Designing a nanobody against a fungal rhodanese domain protein

The target is a rhodanese domain-containing protein from Dothideomycetes, and the sequence here may cover only one domain of it. The site combines one face of a helix with neighbouring loops and strands.

Target sequence: MPQLSSRSTLPQSRCPSAQTTSPASITREALLRVLKYEDAPAKTHLLIDVRRTDHEGGTIHSSLNLPAQTFYHSRSTLARLCSAAKVAVVVFYCGSSRGRGPRCACWFADYLADHDIDGTQSVVLEGGVKGWVRAGREYIEFMEGFEGGKWEEQEEGGVVKGN

Starting nanobody: QVQLVESGGGSVQAGGSLRLSCVASGDTLSLFNMGWFRQAPGKEREGVAALNLILGTTYYADSVKGRFTVSLDNAKNTVYLQMNSLKPEDTALYYCAATNKLIGVILRVDEVNYWGQGTQVTVSA

In silico complex, binder last:
């Protein structure tokens, strides 16, 4: 059964459904503006790449990789760090931001609301990292560890991700 | 550098409405939050409303919620404050404010990087 999208087993390993079902979102254009023009020694944004083994090919600048499979139990630590560092926005993403990214963003948003934390917002990056790469060189320049070959293999299969 | 120019202040009777405008010019792509503060005589400058230019989220002081609305016209680099159901307690010098870093929800005085010169709002009983 699937990792965080599983519904076939009800054992203790299953994380609860978020109360928030539609997270706030940020476009790639808006995020690029933040990456290009925020001139601060202490950054006020943080990206969370929730991919697991499929994070090869590079990550967007300012990312931590916290796989979705284990993210739920890291919510309190992330919130504490964001509060201490005055992080204004946490941006979650996965490959396409249609499953794992939104789910993690909703879990974090619920946590922030449940604990009356209003200095940090939880959002999902529309289109995920696949959309970022497809947008071209301007976006790719704000990635670390970019490997064009990994993305070209996926495109050869006629789909964004080759299998 | 960024310059902020307010307009739209004036005198109105209680219950009336005014719309303030703030035009931003210069390096406007480096602006991430804009908002409105006010200062009544003998009081400290206080936040009234704020808009996150990246996320589109808004904040309102409790004293103005439901009466004031902040909005943005991207094409004109202009932020508006629509003030309805005005009270004498709303009388103040209103300042446009902007930041060059992303701020969560509440915009505080010490986080503001650019100020306008202010526009007077007077609400008579």
């Amino acid at each position: 059964m699937p990792q965080l999208s599983s519904r076939s087993t009800l054992p203790q390993s299953r994380c609860p459904s978020a109360q928030t079902t539609s997270p706030a979102s940020i476009t790639r254009e808006a995020l690029l503006r933040v990456l290009k023009y925020e001139d601060a020694p202490a950054k006020t944004h943080l990206l969370i790449d929730v991919r697991r083994t499929d994070h090869e090919g590079g990550t967007i600048h300012s990312s931590l990789n916290l796989p979705a499979q284990t993210f739920y139990h890291s919510r309190s630590t992330l919130a504490r760090l964001c509060s201490a560092a005055k992080v204004a926005v946490v941006v979650f993403y996965c490959g396409s931001s249609r499953g794992r990214g939104p789910r993690c963003a909703c879990w974090f948003a619920d946590y922030l609301a449940d604990h009356d934390i209003d200095g940090t917002q939880s959002v999902v990056l529309e289109g995920g990292v696949k959309g970022w790469v497809r947008a071209g060189r301007e976006y790719i320049e704000f990635m670390e560890g970019f490997e064009g070959g990994k993305w070209e293999e996926q495109e050869e299969g006629g789909v964004v991700k080759g299998n | 550098q960024v310059q902020l120019v307010e307009s739209g202040g004036g005198s109105v009777q209680a219950g009336g409405s005014l719309r303030l405008s703030c035009v931003a010019s210069g390096d406007t792509l480096s602006l991430f939050n804009m908002g409105w503060f006010r200062q009544a005589p003998g009081k400290e400058r206080e936040g009234v409303a704020a808009l996150n230019l990246i996320l589109g989220t808004t904040y309102y002081a409790d004293s103005v919620k439901g009466r004031f609305t902040v909005s943005l016209d991207n094409a004109k680099n202009t932020v508006y404050l629509q003030m309805n159901s005005l009270k004498p307690e709303d009388t103040a010098l209103y300042y446009c404010a902007a930041t060059n870093k992303l701020i969560g929800v509440i915009l505080r005085v010490d986080e503001v990087n650019y100020w306008g010169q202010g526009t007077q709002v007077t609400v008579s009983a």

All structures and outcomes are computed predictions, with no experiment behind them. Residues are numbered sequentially along each chain, not by an antibody scheme, and every swap is in the nanobody.

Q: Round 1 makes Thr28Met + Leu29Tyr + Phe32Ile in CDR1. The backbones of Thr28 and Leu29 hydrogen-bond to target Arg33, Leu29 rests on target Tyr37, and Phe32 covers target Val34, Tyr37 and Glu38. What happens?

A: The variant is predicted to bind far worse than the start and cannot be placed reliably on the target. The fit to the helix probably suffers, but no single swap can be blamed.

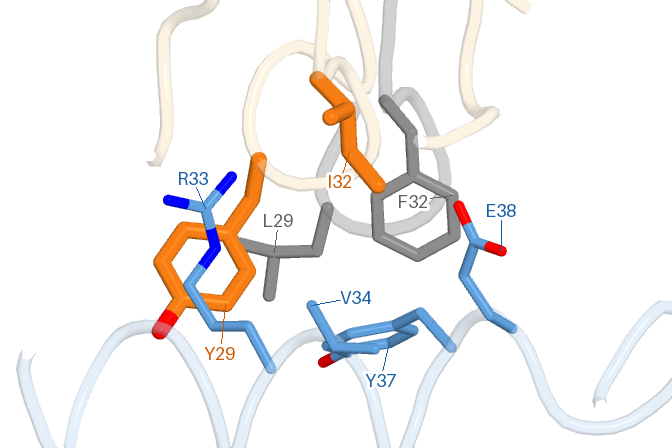
Phe32Ile and Leu29Tyr, with old side chains gray and new ones orange, beside target Arg33, Val34, Tyr37 and Glu38 in blue. Throughout, dashed lines are the polar contacts of just the one model drawn; only those that persist from model to model count as bonds in the text.

Q: Round 2 tries Asn100Tyr in CDR3, where the asparagine only grazes target Glu38. How does it fare?

A: The modelled interface deteriorates sharply, leaving no trustworthy binding mode. The ring may be too bulky here.

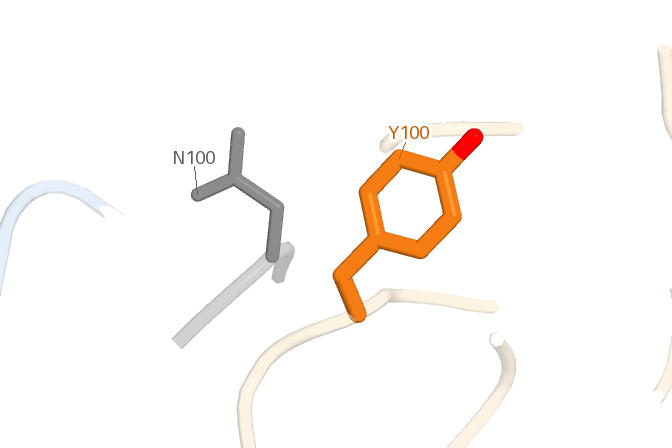
Asn100Tyr, with no target residue near enough to draw.

Q: CDR3's Lys101 leans on target Glu38. What does Lys101Arg do in round 3?

A: It is predicted to strengthen binding and is kept. Arg101 lies against target Thr44. Since the charge is unchanged, its longer reach and flat guanidinium group may explain the gain.

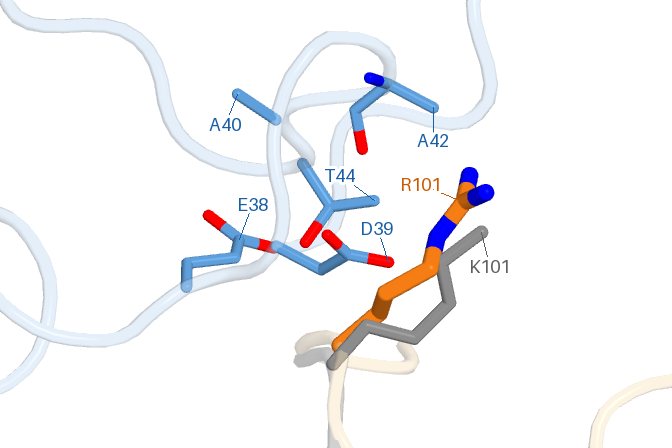
Lys101Arg with target Glu38, Asp39, Ala40 and Thr44.

Q: Round 4 makes Leu102Val in CDR3. The leucine touches target Val34, and its backbone hydrogen-bonds to target Glu38 and Thr44. What follows?

A: This is a far poorer predicted binder than the best design so far. Val102 holds no lasting contact. Nanobody Ser30 and Ile103 reach target Tyr37 and Val34, but nanobody Thr28, Leu55 and Arg101 lose their links to target Arg33, Ile26 and Thr44, respectively. Leucine's extra length probably helps seat the whole interface.

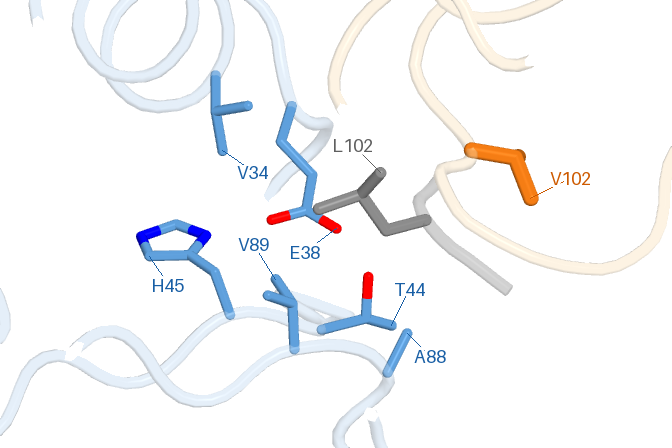
Leu102Val with target Val34, Glu38, Thr44, Ala88 and Val89.

Q: Round 5 spans the three CDRs with Leu31Tyr + Ile54Glu + Val105Lys. Leu31 and Val105 use their backbones to hydrogen-bond to target Arg33 and Asp118, respectively, while Ile54 nestles among target Ile26, Arg33 and Val34. What is the effect?

A: The swaps are predicted to destabilize the complex greatly, and no dependable arrangement emerges. Burying a charge at position 54 is a plausible cause, though it is not tested alone.

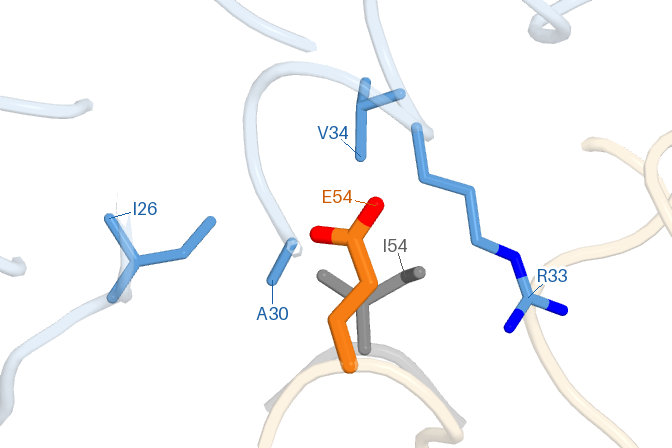
Ile54Glu, overlaid on the earlier design's pose, with target Ile26, Ala30, Arg33 and Val34.

Q: Nanobody Asn100 now brushes target Glu38 and Asp39. How does Asn100Gly do in round 6?

A: It is predicted to bind worse. Glycine keeps no steady hold on the target, and removing the side chain may leave CDR3 too flexible.

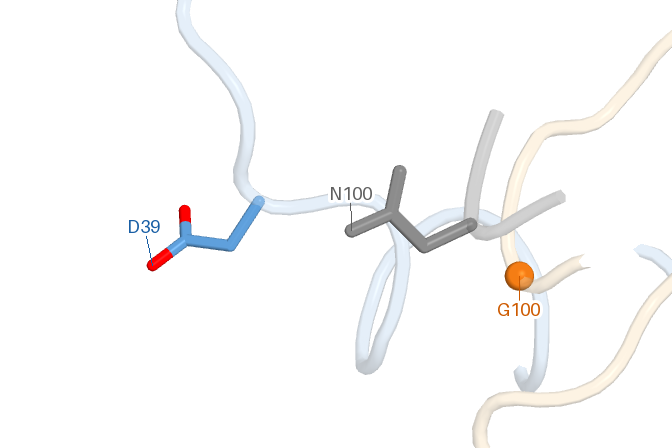
Asn100Gly beside target Asp39.

Q: Round 7 combines Leu31Pro + Phe32Tyr + Ile103Ala. Leu31's backbone bonds to target Arg33, Phe32 lies across target Val34, Tyr37 and Glu38, and CDR3's Ile103 just reaches target Ala88. What results?

A: The modelled interface deteriorates greatly, and the nanobody's position becomes uncertain. Proline restricts the backbone and lacks an amide hydrogen, so it could distort CDR1, although the other swaps may contribute.

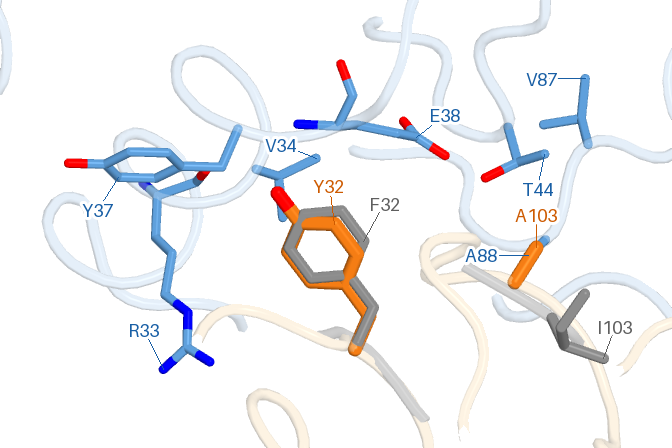
Phe32Tyr and Ile103Ala, overlaid on the earlier design's pose, with target Val34, Tyr37, Glu38 and Ala88.

Q: Round 8 tries Ile54Lys + Thr57Ser + Val105Arg. In CDR2, Ile54 meets target Ile26, Arg33 and Val34, and Thr57 skims target Gln121. Val105 pairs backbone to backbone with target Asp118. Better or worse?

A: It is predicted to bind far worse, with no reliable placement. As in round 5, positions 54 and 105 both become charged, so their effects cannot be separated. Lysine seems ill suited to a greasy patch beside target Arg33.

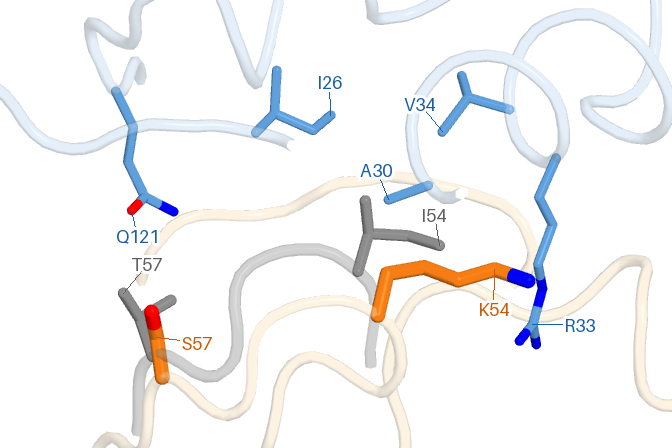
Ile54Lys and Thr57Ser, overlaid on the earlier design's pose, with target Ile26, Arg33, Val34 and Gln121.

Q: Round 9 tests Leu29Tyr alone. The leucine rests on target Tyr37 and bonds to target Arg33 through its backbone. What changes?

A: The swap is predicted to weaken binding greatly. Tyr29 keeps the backbone bond but loses the packing, and nanobody Thr28 loses its bond to target Arg33. The rigid ring apparently cannot settle where leucine does.

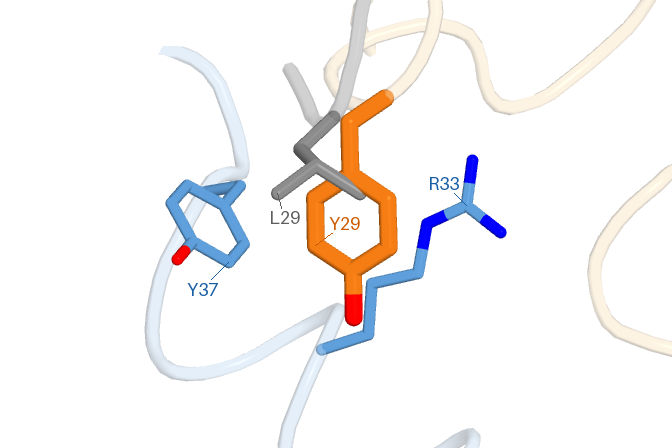
Leu29Tyr with target Arg33 and Tyr37.

Q: CDR1's Leu31 engages target Arg33 through its backbone. What does Leu31Phe do in round 10?

A: It gives a much poorer predicted binder with no convincing docked position. The contacts do not explain this, though leucine's side chain may support the loop's shape.

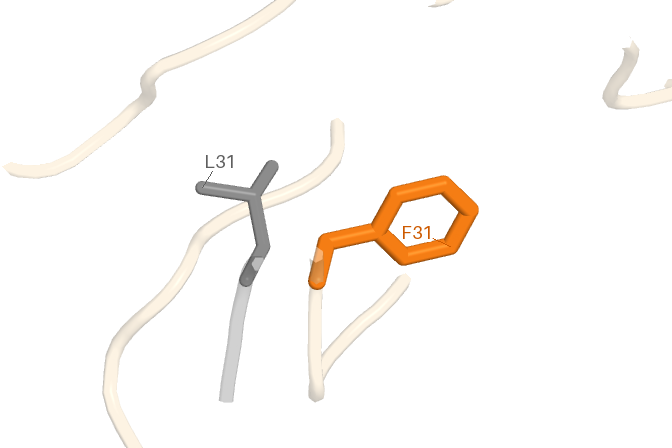
Leu31Phe, with no target residue within drawing range.

Q: Round 11 makes Arg101Trp, replacing the CDR3 side chain that lies against target Thr44. How does the complex respond?

A: The swap is predicted to destabilize it severely, and no new contacts can be trusted. Near target Glu38 and Asp39, a flexible positive side chain probably fits better than a broad neutral ring.

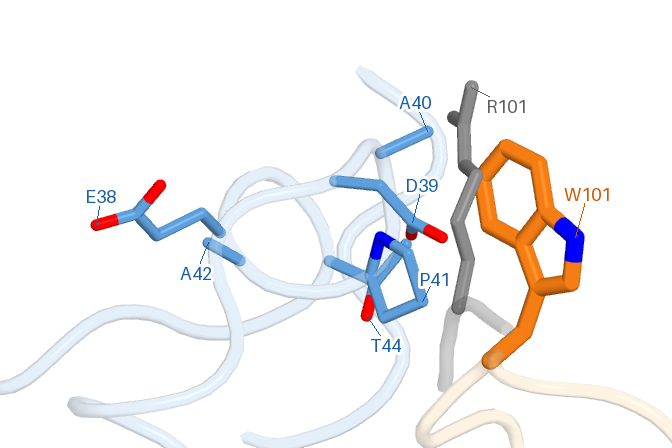
Arg101Trp with target Glu38, Asp39, Ala40 and Thr44.

Q: Round 12 brings Phe32Trp + Asn100Lys + Arg101Tyr. Phe32 covers target Val34, Tyr37 and Glu38, Asn100 grazes target Glu38 and Asp39, and Arg101 meets target Thr44. What happens?

A: The variant is predicted to bind far worse, and its orientation is unresolved. Crowding or the loss of arginine could be responsible.

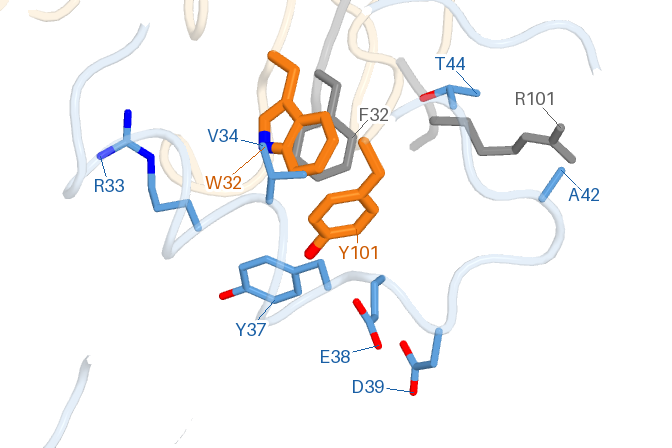
Phe32Trp and Arg101Tyr with target Val34, Tyr37, Glu38 and Thr44.

Q: Round 13 tries Asn100Thr, at CDR3's light contact with target Glu38 and Asp39. What is the outcome?

A: The modelled interface improves, and the swap joins Lys101Arg in the best design so far. Thr100 forms a backbone-to-backbone hydrogen bond with target Asp39. Its compact, branched side chain may steady the main chain in a suitable shape.

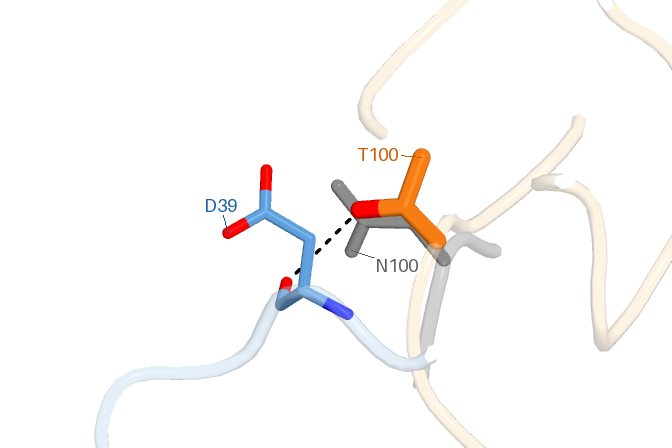
Asn100Thr beside target Asp39.

Q: Round 14 makes Thr100Tyr, replacing the residue paired with target Asp39. How does it compare?

A: It is predicted to weaken binding sharply. Tyr100 loses that pairing and merely brushes target Glu38, while nanobody Thr57 loses a hydrogen bond to target Gln121. As in round 2, bulk is the likely problem.

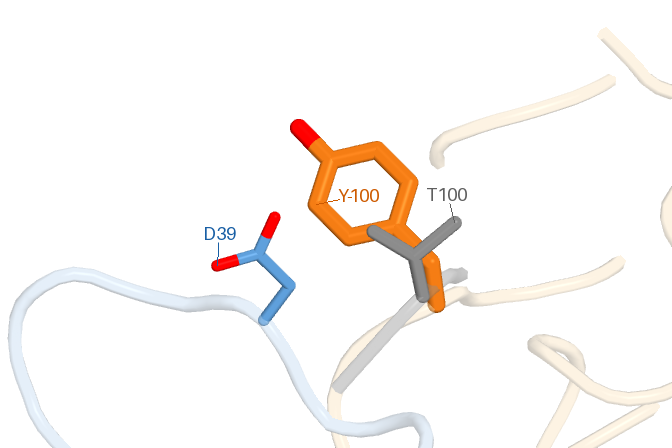
Thr100Tyr beside target Asp39.

Q: Round 15 applies Phe32Met + Gly104Ala + Val109Ala. Phe32 now contacts target Arg33, Val34, Tyr37 and Glu38. In CDR3, Gly104 skims target Ala88 and Gly119, and Val109 has no consistent target contact. What follows?

A: The variant is a better predicted binder, and all three swaps stay. Met32 retains target Val34 and Glu38, while Ala104 presses against target Ala88 and Gly119. Nanobody Ile54 gains packing with target Ala30 and Thr100 with target Asp39, while nanobody Leu102 trades target Val34 for Ala88. Flexible methionine and the added methyl at 104 may allow a closer fit, but neither effect is isolated.

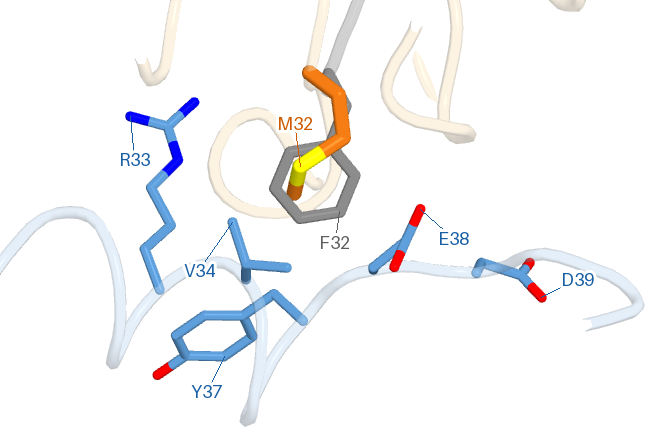
Phe32Met with target Arg33, Val34, Tyr37 and Glu38.

The best design overall carries Phe32Met + Asn100Thr + Lys101Arg + Gly104Ala + Val109Ala. It is predicted to bind far better than the start, with a confidently modelled interface.

Final nanobody: QVQLVESGGGSVQAGGSLRLSCVASGDTLSLMNMGWFRQAPGKEREGVAALNLILGTTYYADSVKGRFTVSLDNAKNTVYLQMNSLKPEDTALYYCAATTRLIAVILRADEVNYWGQGTQVTVSA

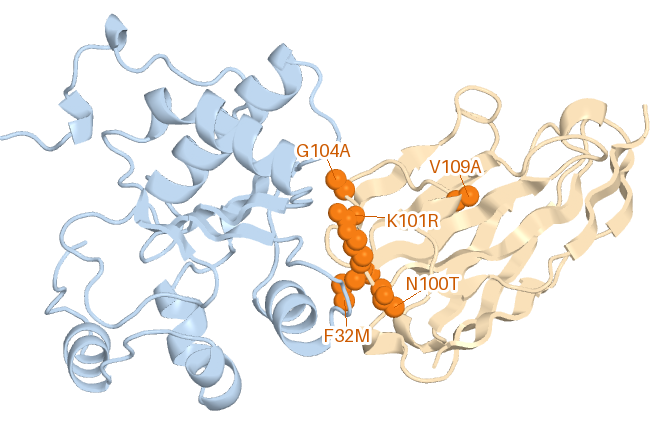
The final complex, with the target pale blue, the nanobody pale orange and side chains changed from the start as orange spheres.

The predictions favor a binder that holds target Arg33 with the CDR1 backbone at positions 28, 29 and 31, keeping leucine at 29 and 31. In CDR2, hydrophobic Ile54 covers the helix, and Leu55 lies against target Ile26, Val89 and Gln121. In CDR3, they favor compact threonine at 100 for hydrogen bonding to target Asp39, arginine at 101 to reach target Ala40, Thr44 and the Lys86 backbone, and leucine at 102 against target Ala88 and Val89. Nanobody Met32, Ala104 and Ala109 are supported only as a set.

The predictions disfavor aromatic rings at binder positions 29, 31, 100 and 101, glycine at 100 and the shorter valine at 102. Charges at 54 and 105 also look risky, though that evidence comes only from combined swaps.